The target is a BlaI/MecI/CopY family transcriptional regulator from Archaeoglobus: MVKRRRVEIGEDISLFSPLEKRIMEYLWENPGSGVSEISNEIKAPLSSVAVTVDRLSESGYLEKKKERKGDRMRFVYYPTVSKTEAERKALEKILDALMEKFGDLVVDYFQRRSENGRR

The starting binder is an antibody Fv: VH: EVQLLQSGAELVRPGALVKLSCKASGFTITDYLIHWVKQRPEQGLEWFGWINPSTGITIYDPKFQGKASITADTSSNTAYLQLSSLTSEDTAVYYCAGKKLGPEGLAYWGQGTSVTVSS VL: DVLMTQTPLSLPVSLGDQASISCRSSQSLVDGNGNNYLEWYLQKPGQSPKLLIYKASNRYSGVPDRFSGSGSGTDFTLKISRVEAEDLGVYYCFQTFSTTDTFGGGTKLEIK

Backbone model:
Amino acid sequence: MVKRRRVEIGEDISLFSPLEKRIMEYLWENPGSGVSEISNEIKAPLSSVAVTVDRLSESGYLEKKKERKGDRMRFVYYPTVSKTEAERKALEKILDALMEKFGDLVVDYFQRRSENGRR
Amino acid sequence: EVQLLQSGAELVRPGALVKLSCKASGFTITDYLIHWVKQRPEQGLEWFGWINPSTGITIYDPKFQGKASITADTSSNTAYLQLSSLTSEDTAVYYCAGKKLGPEGLAYWGQGTSVTVSS
Amino acid sequence: DVLMTQTPLSLPVSLGDQASISCRSSQSLVDGNGNNYLEWYLQKPGQSPKLLIYKASNRYSGVPDRFSGSGSGTDFTLKISRVEAEDLGVYYCFQTFSTTDTFGGGTKLEIK
Repeated sequence: MVKRRRVEIGEDISLFSPLEKRIMEYLWENPGSGVSEISNEIKAPLSSVAVTVDRLSESGYLEKKKERKGDRMRFVYYPTVSKTEAERKALEKILDALMEKFGDLVVDYFQRRSENGRR
Repeated sequence: EVQLLQSGAELVRPGALVKLSCKASGFTITDYLIHWVKQRPEQGLEWFGWINPSTGITIYDPKFQGKASITADTSSNTAYLQLSSLTSEDTAVYYCAGKKLGPEGLAYWGQGTSVTVSS
Repeated sequence: DVLMTQTPLSLPVSLGDQASISCRSSQSLVDGNGNNYLEWYLQKPGQSPKLLIYKASNRYSGVPDRFSGSGSGTDFTLKISRVEAEDLGVYYCFQTFSTTDTFGGGTKLEIK
């Protein structure tokens, strides 16, 4: 089951669950890795990693490919978004949540900051 | 209007180097995989590889590694195919094609660039 | 490399006929979740290829419903229920399951 990521006011925002984040961080540095490599390197159970990478692939965050490794075939995964893009999306979720909850106060706050200080 | 506009026809000599461009209009290439496809006169389609401009990840058909170099410049919204050590076998039309990240295929195709290698 | 074999190489038809084009892959294109990584393209004379079918059986937006894709694993079929003049050209299957993507050799749909 694919779950929506939640934005929480006053807390760290994340586009990904904790396990998803660890997997994505590994794959940004090691694109084209398989489940066994990810599981070993991030110290997470193989079955949890397998389910999670397939979920990320179905959600469009990873491209799933079949690769030859020696005489065997295996699935490997490539990120579809950069780390910078993921961080930007997380920020947008925070801003959207603030706008929904506080509306005009948020607009007023940023207008004052823009006028009084440099960004 | 979404489109991929490719650079103009090339007439070049054997051994030369050519760099073909593929400029996106109406969308941002970082939301797409950009594929390159070769078609020799009266022949079928041959896949060269793709680039994810957001991550910089590039995948090539091994037959064309060393012959082809695929790059992208996100600031100009343009993908590139560089061909080196040209021979008569490189005379072809070269297409770029965009796959939006997600389940669908190559939905957007450039008009093709004709490269003629002549002594 | 995944070898993609299309049959027939040429398919002469009369307008209004049903047409059927076969694509066979040297390796299975279905994953454990039932997804088939097979696409169909039409290239009309003098034009760029156009996407018709993705994931073996899903029509791309704007593609007429006389086009249907079927099959799973290694054997795939594209059917055209009533061929129109605008359907003439070369049809390609395309696999995206392997790290090296592969086109079939093409099937030319032409007037008898």

The site centers on target strands carrying E63 to E67, F75, Y78 and P79, with the T80 to S82 loop and helical residues such as E58 and E85 alongside. The heavy chain faces E63 and the stretch from Y78 to S82, while the light chain faces K64, K65, K66 and F75.

Every structure and outcome here is a computational prediction, with no assay behind it. Numbering runs sequentially along each chain. Each step makes one mutation in the template, the best design so far.

## Step 1: heavy-chain T55

We begin with T to I at heavy-chain position 55, where threonine rests against target P79 and V81. The variant's predicted binding underperforms the template, so threonine stays.

No reliable bound arrangement emerges. Isoleucine replaces a hydroxyl with a larger, greasy group, which may fit poorly so close to the target's backbone.

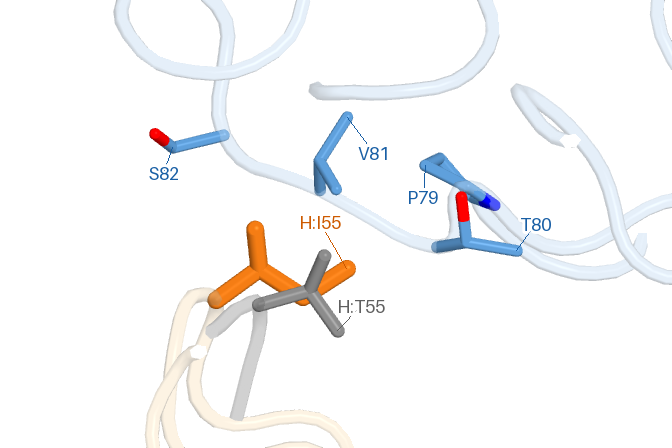
Heavy-chain T to I at position 55 beside target P79, T80, V81 and S82, with the old side chain gray, the new one orange and target residues blue. Dashes in these pictures mark polar contacts in a single prediction; a bond that most other predictions lack is treated as absent in the text.

## Step 2: light-chain N33

The mutation is N to Y at light-chain position 33, which grazes target D54, E58 and K64. The variant is predicted to bind less strongly than the template and is dropped.

Its placement on the target is uncertain. A bulky ring may be harder to accommodate among these charged residues than a small amide.

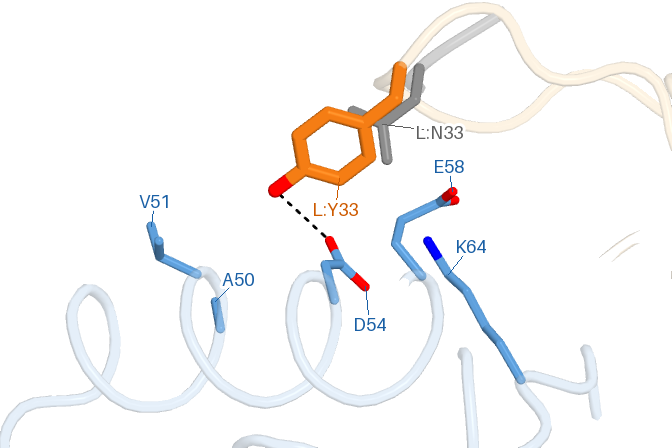
Light-chain N to Y at position 33, with target A50, V51, D54, E58 and K64.

## Step 3: heavy-chain L101

Next comes L to N at heavy-chain position 101, where leucine leans on target T80. Given this mutation, the variant is expected to surpass the template in binding, and it becomes the new template.

Asparagine touches T80 too, so the contacts do not explain the gain. A neutral polar group may simply suit this surface better than a hydrocarbon.

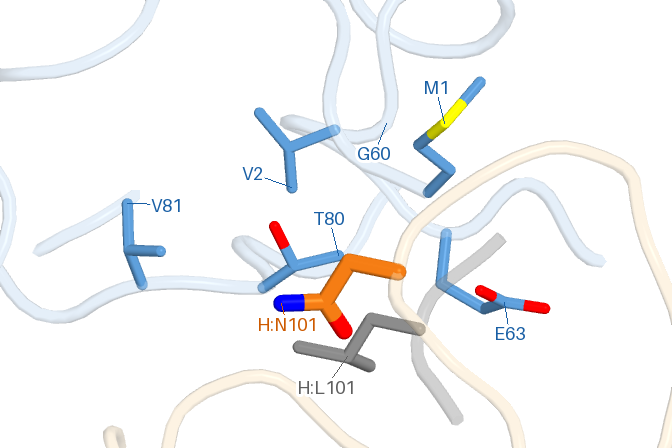
Heavy-chain L to N at position 101, with target residues including G60, E63, T80 and V81.

## Step 4: light-chain Y37

This step changes Y to Q at light-chain position 37, where tyrosine only brushes target K64. Judged against the template, the mutation greatly diminishes predicted binding and is discarded.

The variant has no dependable modeled complex. Such a faint contact hardly accounts for the loss; perhaps the ring supports the surrounding antibody loops.

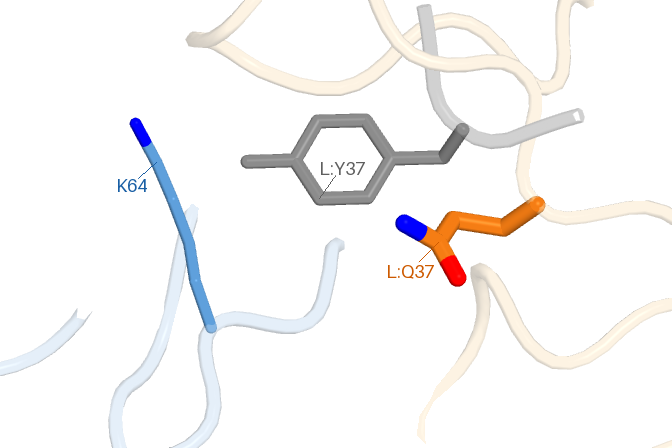
Light-chain Y to Q at position 37, with target K64.

## Step 5: heavy-chain N52

Here the mutation is N to H at heavy-chain position 52. Asparagine sits against target T80 and hydrogen-bonds to the backbone of P79 and T80. The variant's computed binding underperforms the template, which stays unchanged.

The antibody docks differently, with histidine touching target A50 and hydrogen-bonding to D54. The ring may be too large for the original spot beside T80.

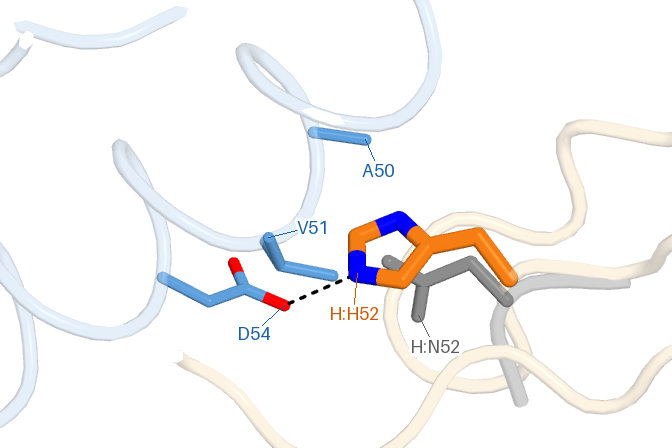
Heavy-chain N to H at position 52, with the old binder laid onto the new pose near target A50, V51 and D54.

## Step 6: light-chain Y37

We return to the tyrosine at the edge of target K64, with Y to T at light-chain position 37. This variant is predicted to bind far less strongly than the template, so tyrosine remains.

Again, no trustworthy complex appears. Two different polar replacements now fare badly, which suggests that the aromatic ring has a structural job.

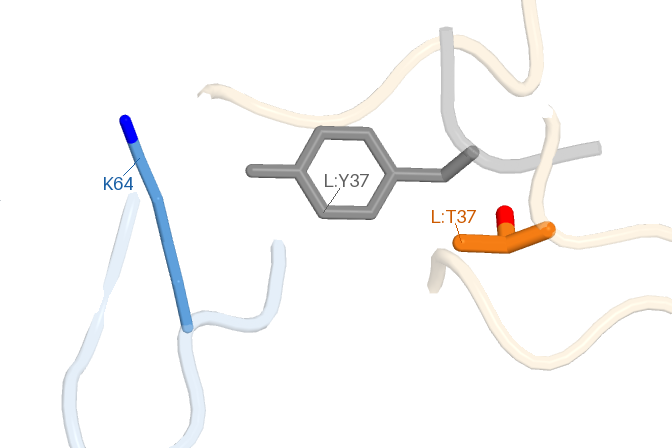
Light-chain Y to T at position 37, with target K64.

## Step 7: heavy-chain T55

Changing T to S at heavy-chain position 55 trims a methyl group from the residue lying against target P79 and V81. The variant is expected to fall short of the template in binding and is set aside.

Serine makes no lasting target contact. Heavy-chain W50 gains contact with target Y78, but heavy-chain I57 loses it, and light-chain D31 leaves target F75. With isoleucine also disfavored, threonine seems to offer a useful balance of size and polarity.

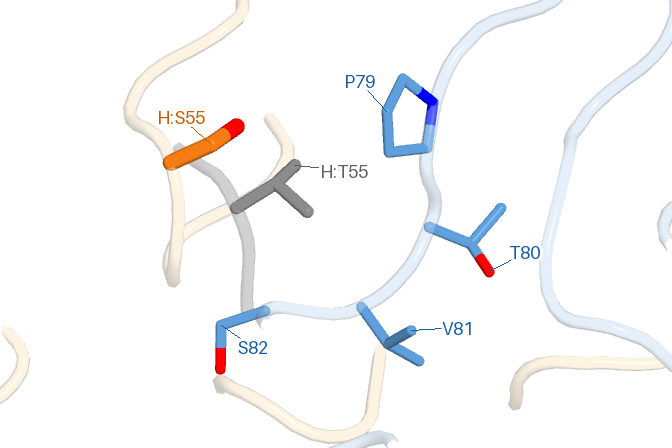
Heavy-chain T to S at position 55, with target P79, T80, V81 and S82.

## Step 8: light-chain S98

The mutation is S to T at light-chain position 98, whose backbone hydrogen-bonds to target K65. Judged against the template, it improves predicted binding and is carried forward.

Threonine only skims target K65, K66 and M73, and light-chain T99 loses its packing against K65. These contacts do not explain the gain, though a branched side chain might steady the loop.

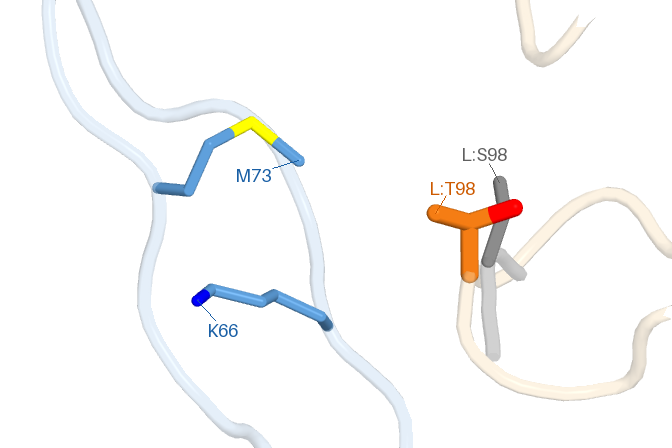
Light-chain S to T at position 98, with target K66 and M73.

## Step 9: heavy-chain N52

Now comes N to A at heavy-chain position 52, where asparagine touches target T80 and hydrogen-bonds to its backbone. In predicted binding, the variant outperforms the template and takes its place.

Alanine gives up the hydrogen bond but still meets T80. On the heavy chain, D31 gains a salt bridge to target R88, L33 reaches target T80 and W50 reaches target E63, while N101 leaves T80. A smaller residue may let its neighbors settle closer, which also fits the histidine result.

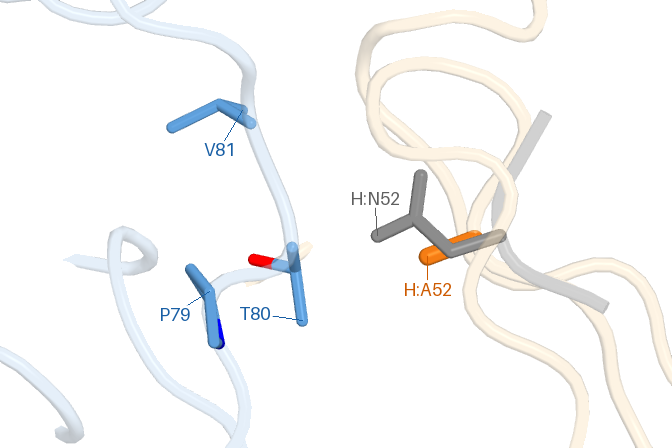
Heavy-chain N to A at position 52, with target P79, T80 and V81.

## Step 10: heavy-chain P103

This step changes P to Y at heavy-chain position 103, which has a glancing contact with target E58. The variant is predicted to bind about as strongly as the template, so proline is kept.

Tyrosine finds no consistent partner on the target. The position probably lies too far out for a larger side chain to help.

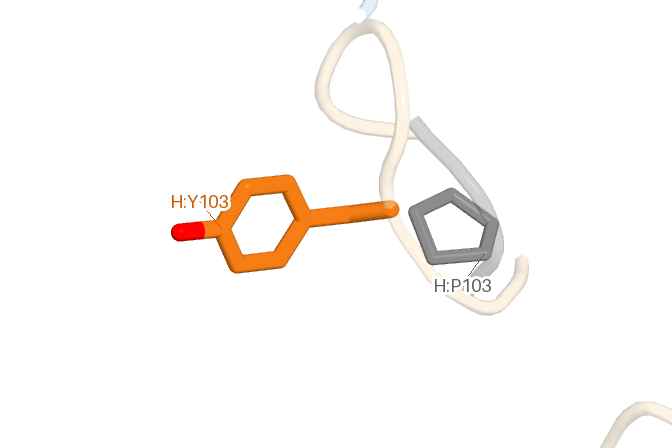
Heavy-chain P to Y at position 103, with the old binder laid onto the new pose and no target residue close enough to draw.

## Step 11: heavy-chain N101

Next is N to D at heavy-chain position 101, where asparagine now lies against target G60. Given this mutation, binding is expected to fall far short of the template's, and asparagine stays.

The variant cannot be placed reliably. Aspartate is about the same size, so charge is the likely problem, perhaps through the cost of burying it or repulsion from target E63. Both neutral residues tried here do better.

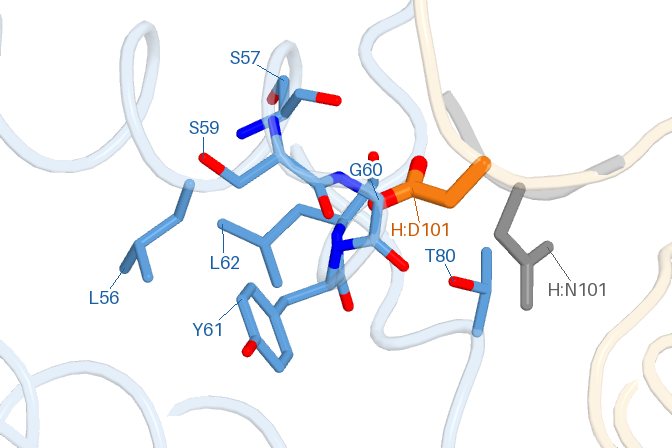
Heavy-chain N to D at position 101, with the variant laid onto the earlier pose near target residues including S57, G60 and T80.

## Step 12: heavy-chain T30

The mutation is T to E at heavy-chain position 30, where threonine touches target E85. Judged against the template, it confers better computed binding and is adopted.

Glutamate keeps that contact while bringing two negative charges together, which would normally be unfavorable. The contacts leave the gain unexplained, although a long, flexible side chain may turn its charge toward water.

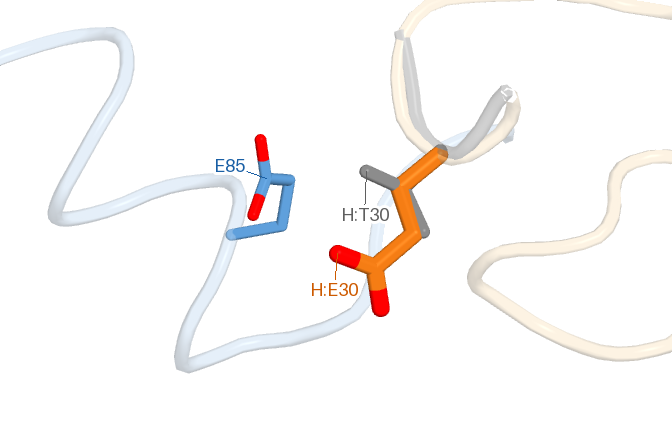
Heavy-chain T to E at position 30, with target E85.

## Step 13: light-chain F97

Here we have F to I at light-chain position 97. Phenylalanine nestles against target K66 and F75, and its backbone hydrogen-bonds to that of K66. The variant's predicted binding underperforms the template by a wide margin, so phenylalanine remains.

No convincing bound structure results. Branched isoleucine probably cannot reproduce the flat ring's packing, and it may disturb the backbone pairing too.

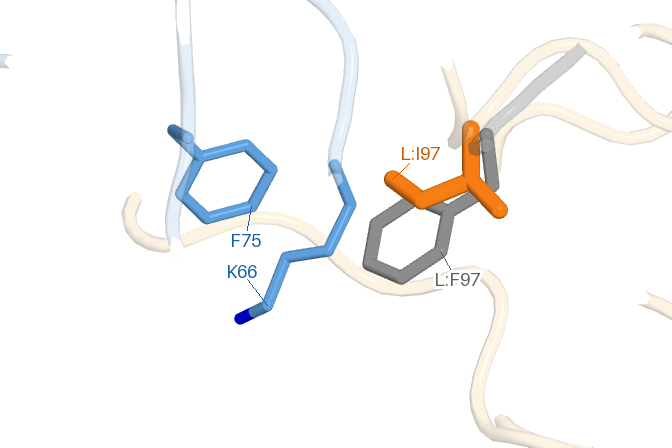
Light-chain F to I at position 97, with the variant laid onto the earlier pose beside target K66 and F75.

## Step 14: light-chain D31

This step changes D to Y at light-chain position 31. Aspartate forms a salt bridge with target K64 and touches F75. The variant is predicted to bind less strongly than the template and is not kept.

Tyrosine contacts target D54, K64 and F75 and hydrogen-bonds to D54. However, the salt bridge is gone, light-chain N33 loses its bond to D54, and heavy-chain T55 loses its packing against target P79. The new contacts apparently do not repay those losses.

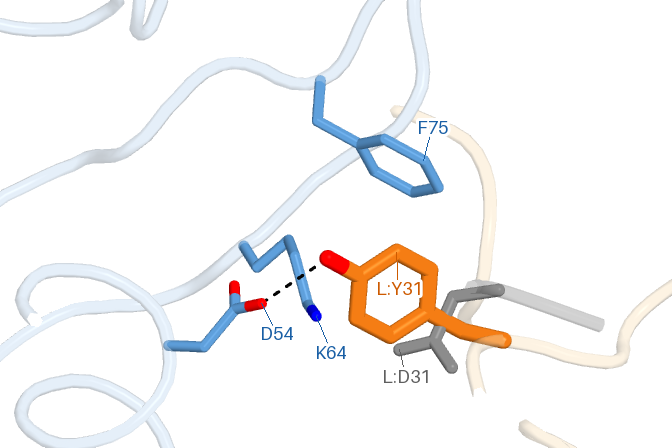
Light-chain D to Y at position 31, with target D54, K64 and F75.

## Step 15: light-chain T99

The mutation is T to G at light-chain position 99, which shares a backbone-to-backbone hydrogen bond with target K66. The variant is expected to fall far below the template in binding, so threonine is retained.

Its binding geometry is unresolved. Glycine could make the same bond in principle, but its flexibility may leave the loop less ready to pair with the target strand.

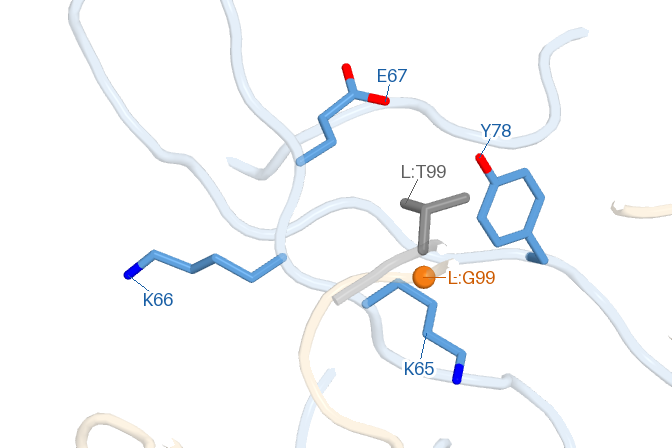
Light-chain T to G at position 99, with the variant laid onto the earlier pose beside target K65, K66, E67 and Y78.

## Step 16: heavy-chain A52

Changing A to G at heavy-chain position 52 removes the methyl group beside target T80. Judged against the template, this diminishes predicted binding, and alanine stays.

Glycine holds no stable target contact. Heavy-chain N101 regains T80, but heavy-chain W50 leaves target E63, heavy-chain I57 leaves target Y78, and heavy-chain T55 loses its hydrogen bond to the target P79 backbone. Of the four residues seen here, alanine seems just large enough to fill the space without crowding it.

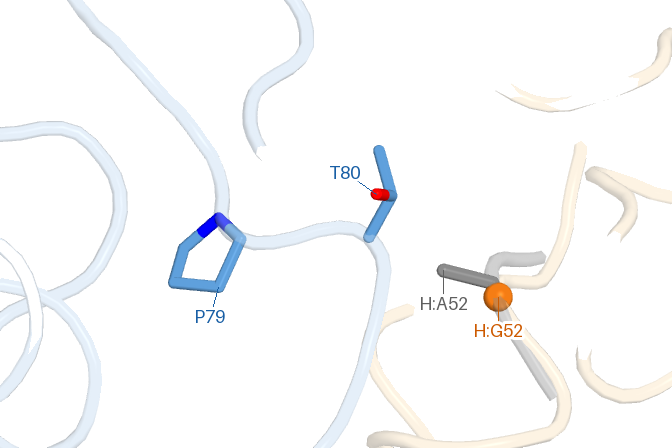
Heavy-chain A to G at position 52, with target P79 and T80.

## Step 17: light-chain D101

The mutation is D to E at light-chain position 101, which forms a salt bridge with target K65. The variant's predicted binding roughly matches the template's, so aspartate is kept.

Glutamate preserves the bridge. Light-chain T99 gains a hydrogen bond to target E67, while heavy-chain T55 loses its packing against target P79. The flexible lysine can apparently meet an acid of either length.

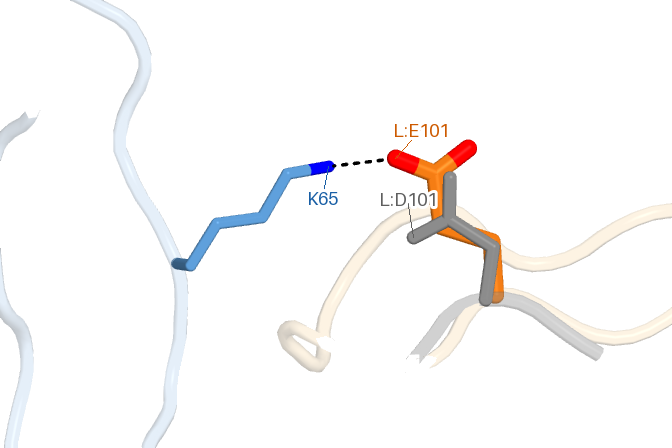
Light-chain D to E at position 101, with target K65.

## What this target wants

The best design is the template from step 12: VH: EVQLLQSGAELVRPGALVKLSCKASGFTIEDYLIHWVKQRPEQGLEWFGWIAPSTGITIYDPKFQGKASITADTSSNTAYLQLSSLTSEDTAVYYCAGKKNGPEGLAYWGQGTSVTVSS VL: DVLMTQTPLSLPVSLGDQASISCRSSQSLVDGNGNNYLEWYLQKPGQSPKLLIYKASNRYSGVPDRFSGSGSGTDFTLKISRVEAEDLGVYYCFQTFTTTDTFGGGTKLEIK

It carries heavy-chain T to E at position 30, N to A at position 52 and L to N at position 101, plus light-chain S to T at position 98. It is predicted to bind far better than the starting antibody, and its interface is modeled with confidence.

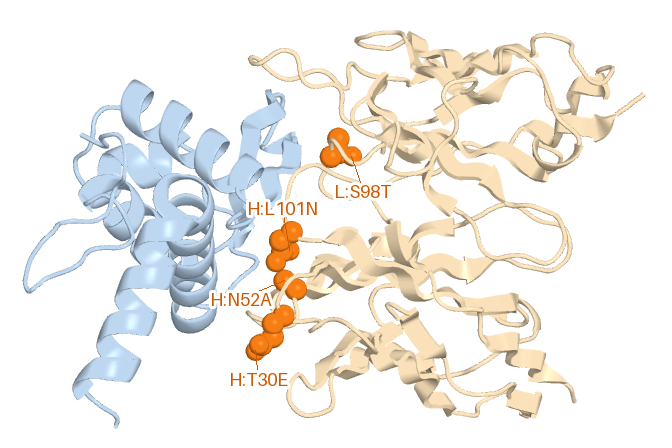
The final complex, with the target pale blue, the binder pale orange and side chains that differ from the start as orange spheres.

On the heavy chain, the predictions favor a close fit against target P79 to V81, with alanine at position 52 and threonine at 55. Both larger and smaller replacements fare worse. Heavy-chain W50, I57 and I59 cover target Y78, and heavy-chain K99 pairs with target E63, though none of these is varied. Heavy-chain position 101 does best with neutral asparagine and poorly with aspartate, while position 30 prefers glutamate to threonine for unclear reasons.

On the light chain, the predictions favor acids at positions 31 and 101, facing target K64 and K65, and backbone pairing with target K66 through F97 and T99, with threonine between them. They argue against bulky rings at light-chain positions 31 and 33, and most strongly against glycine at 99 or losing the aromatic rings at 37 and 97.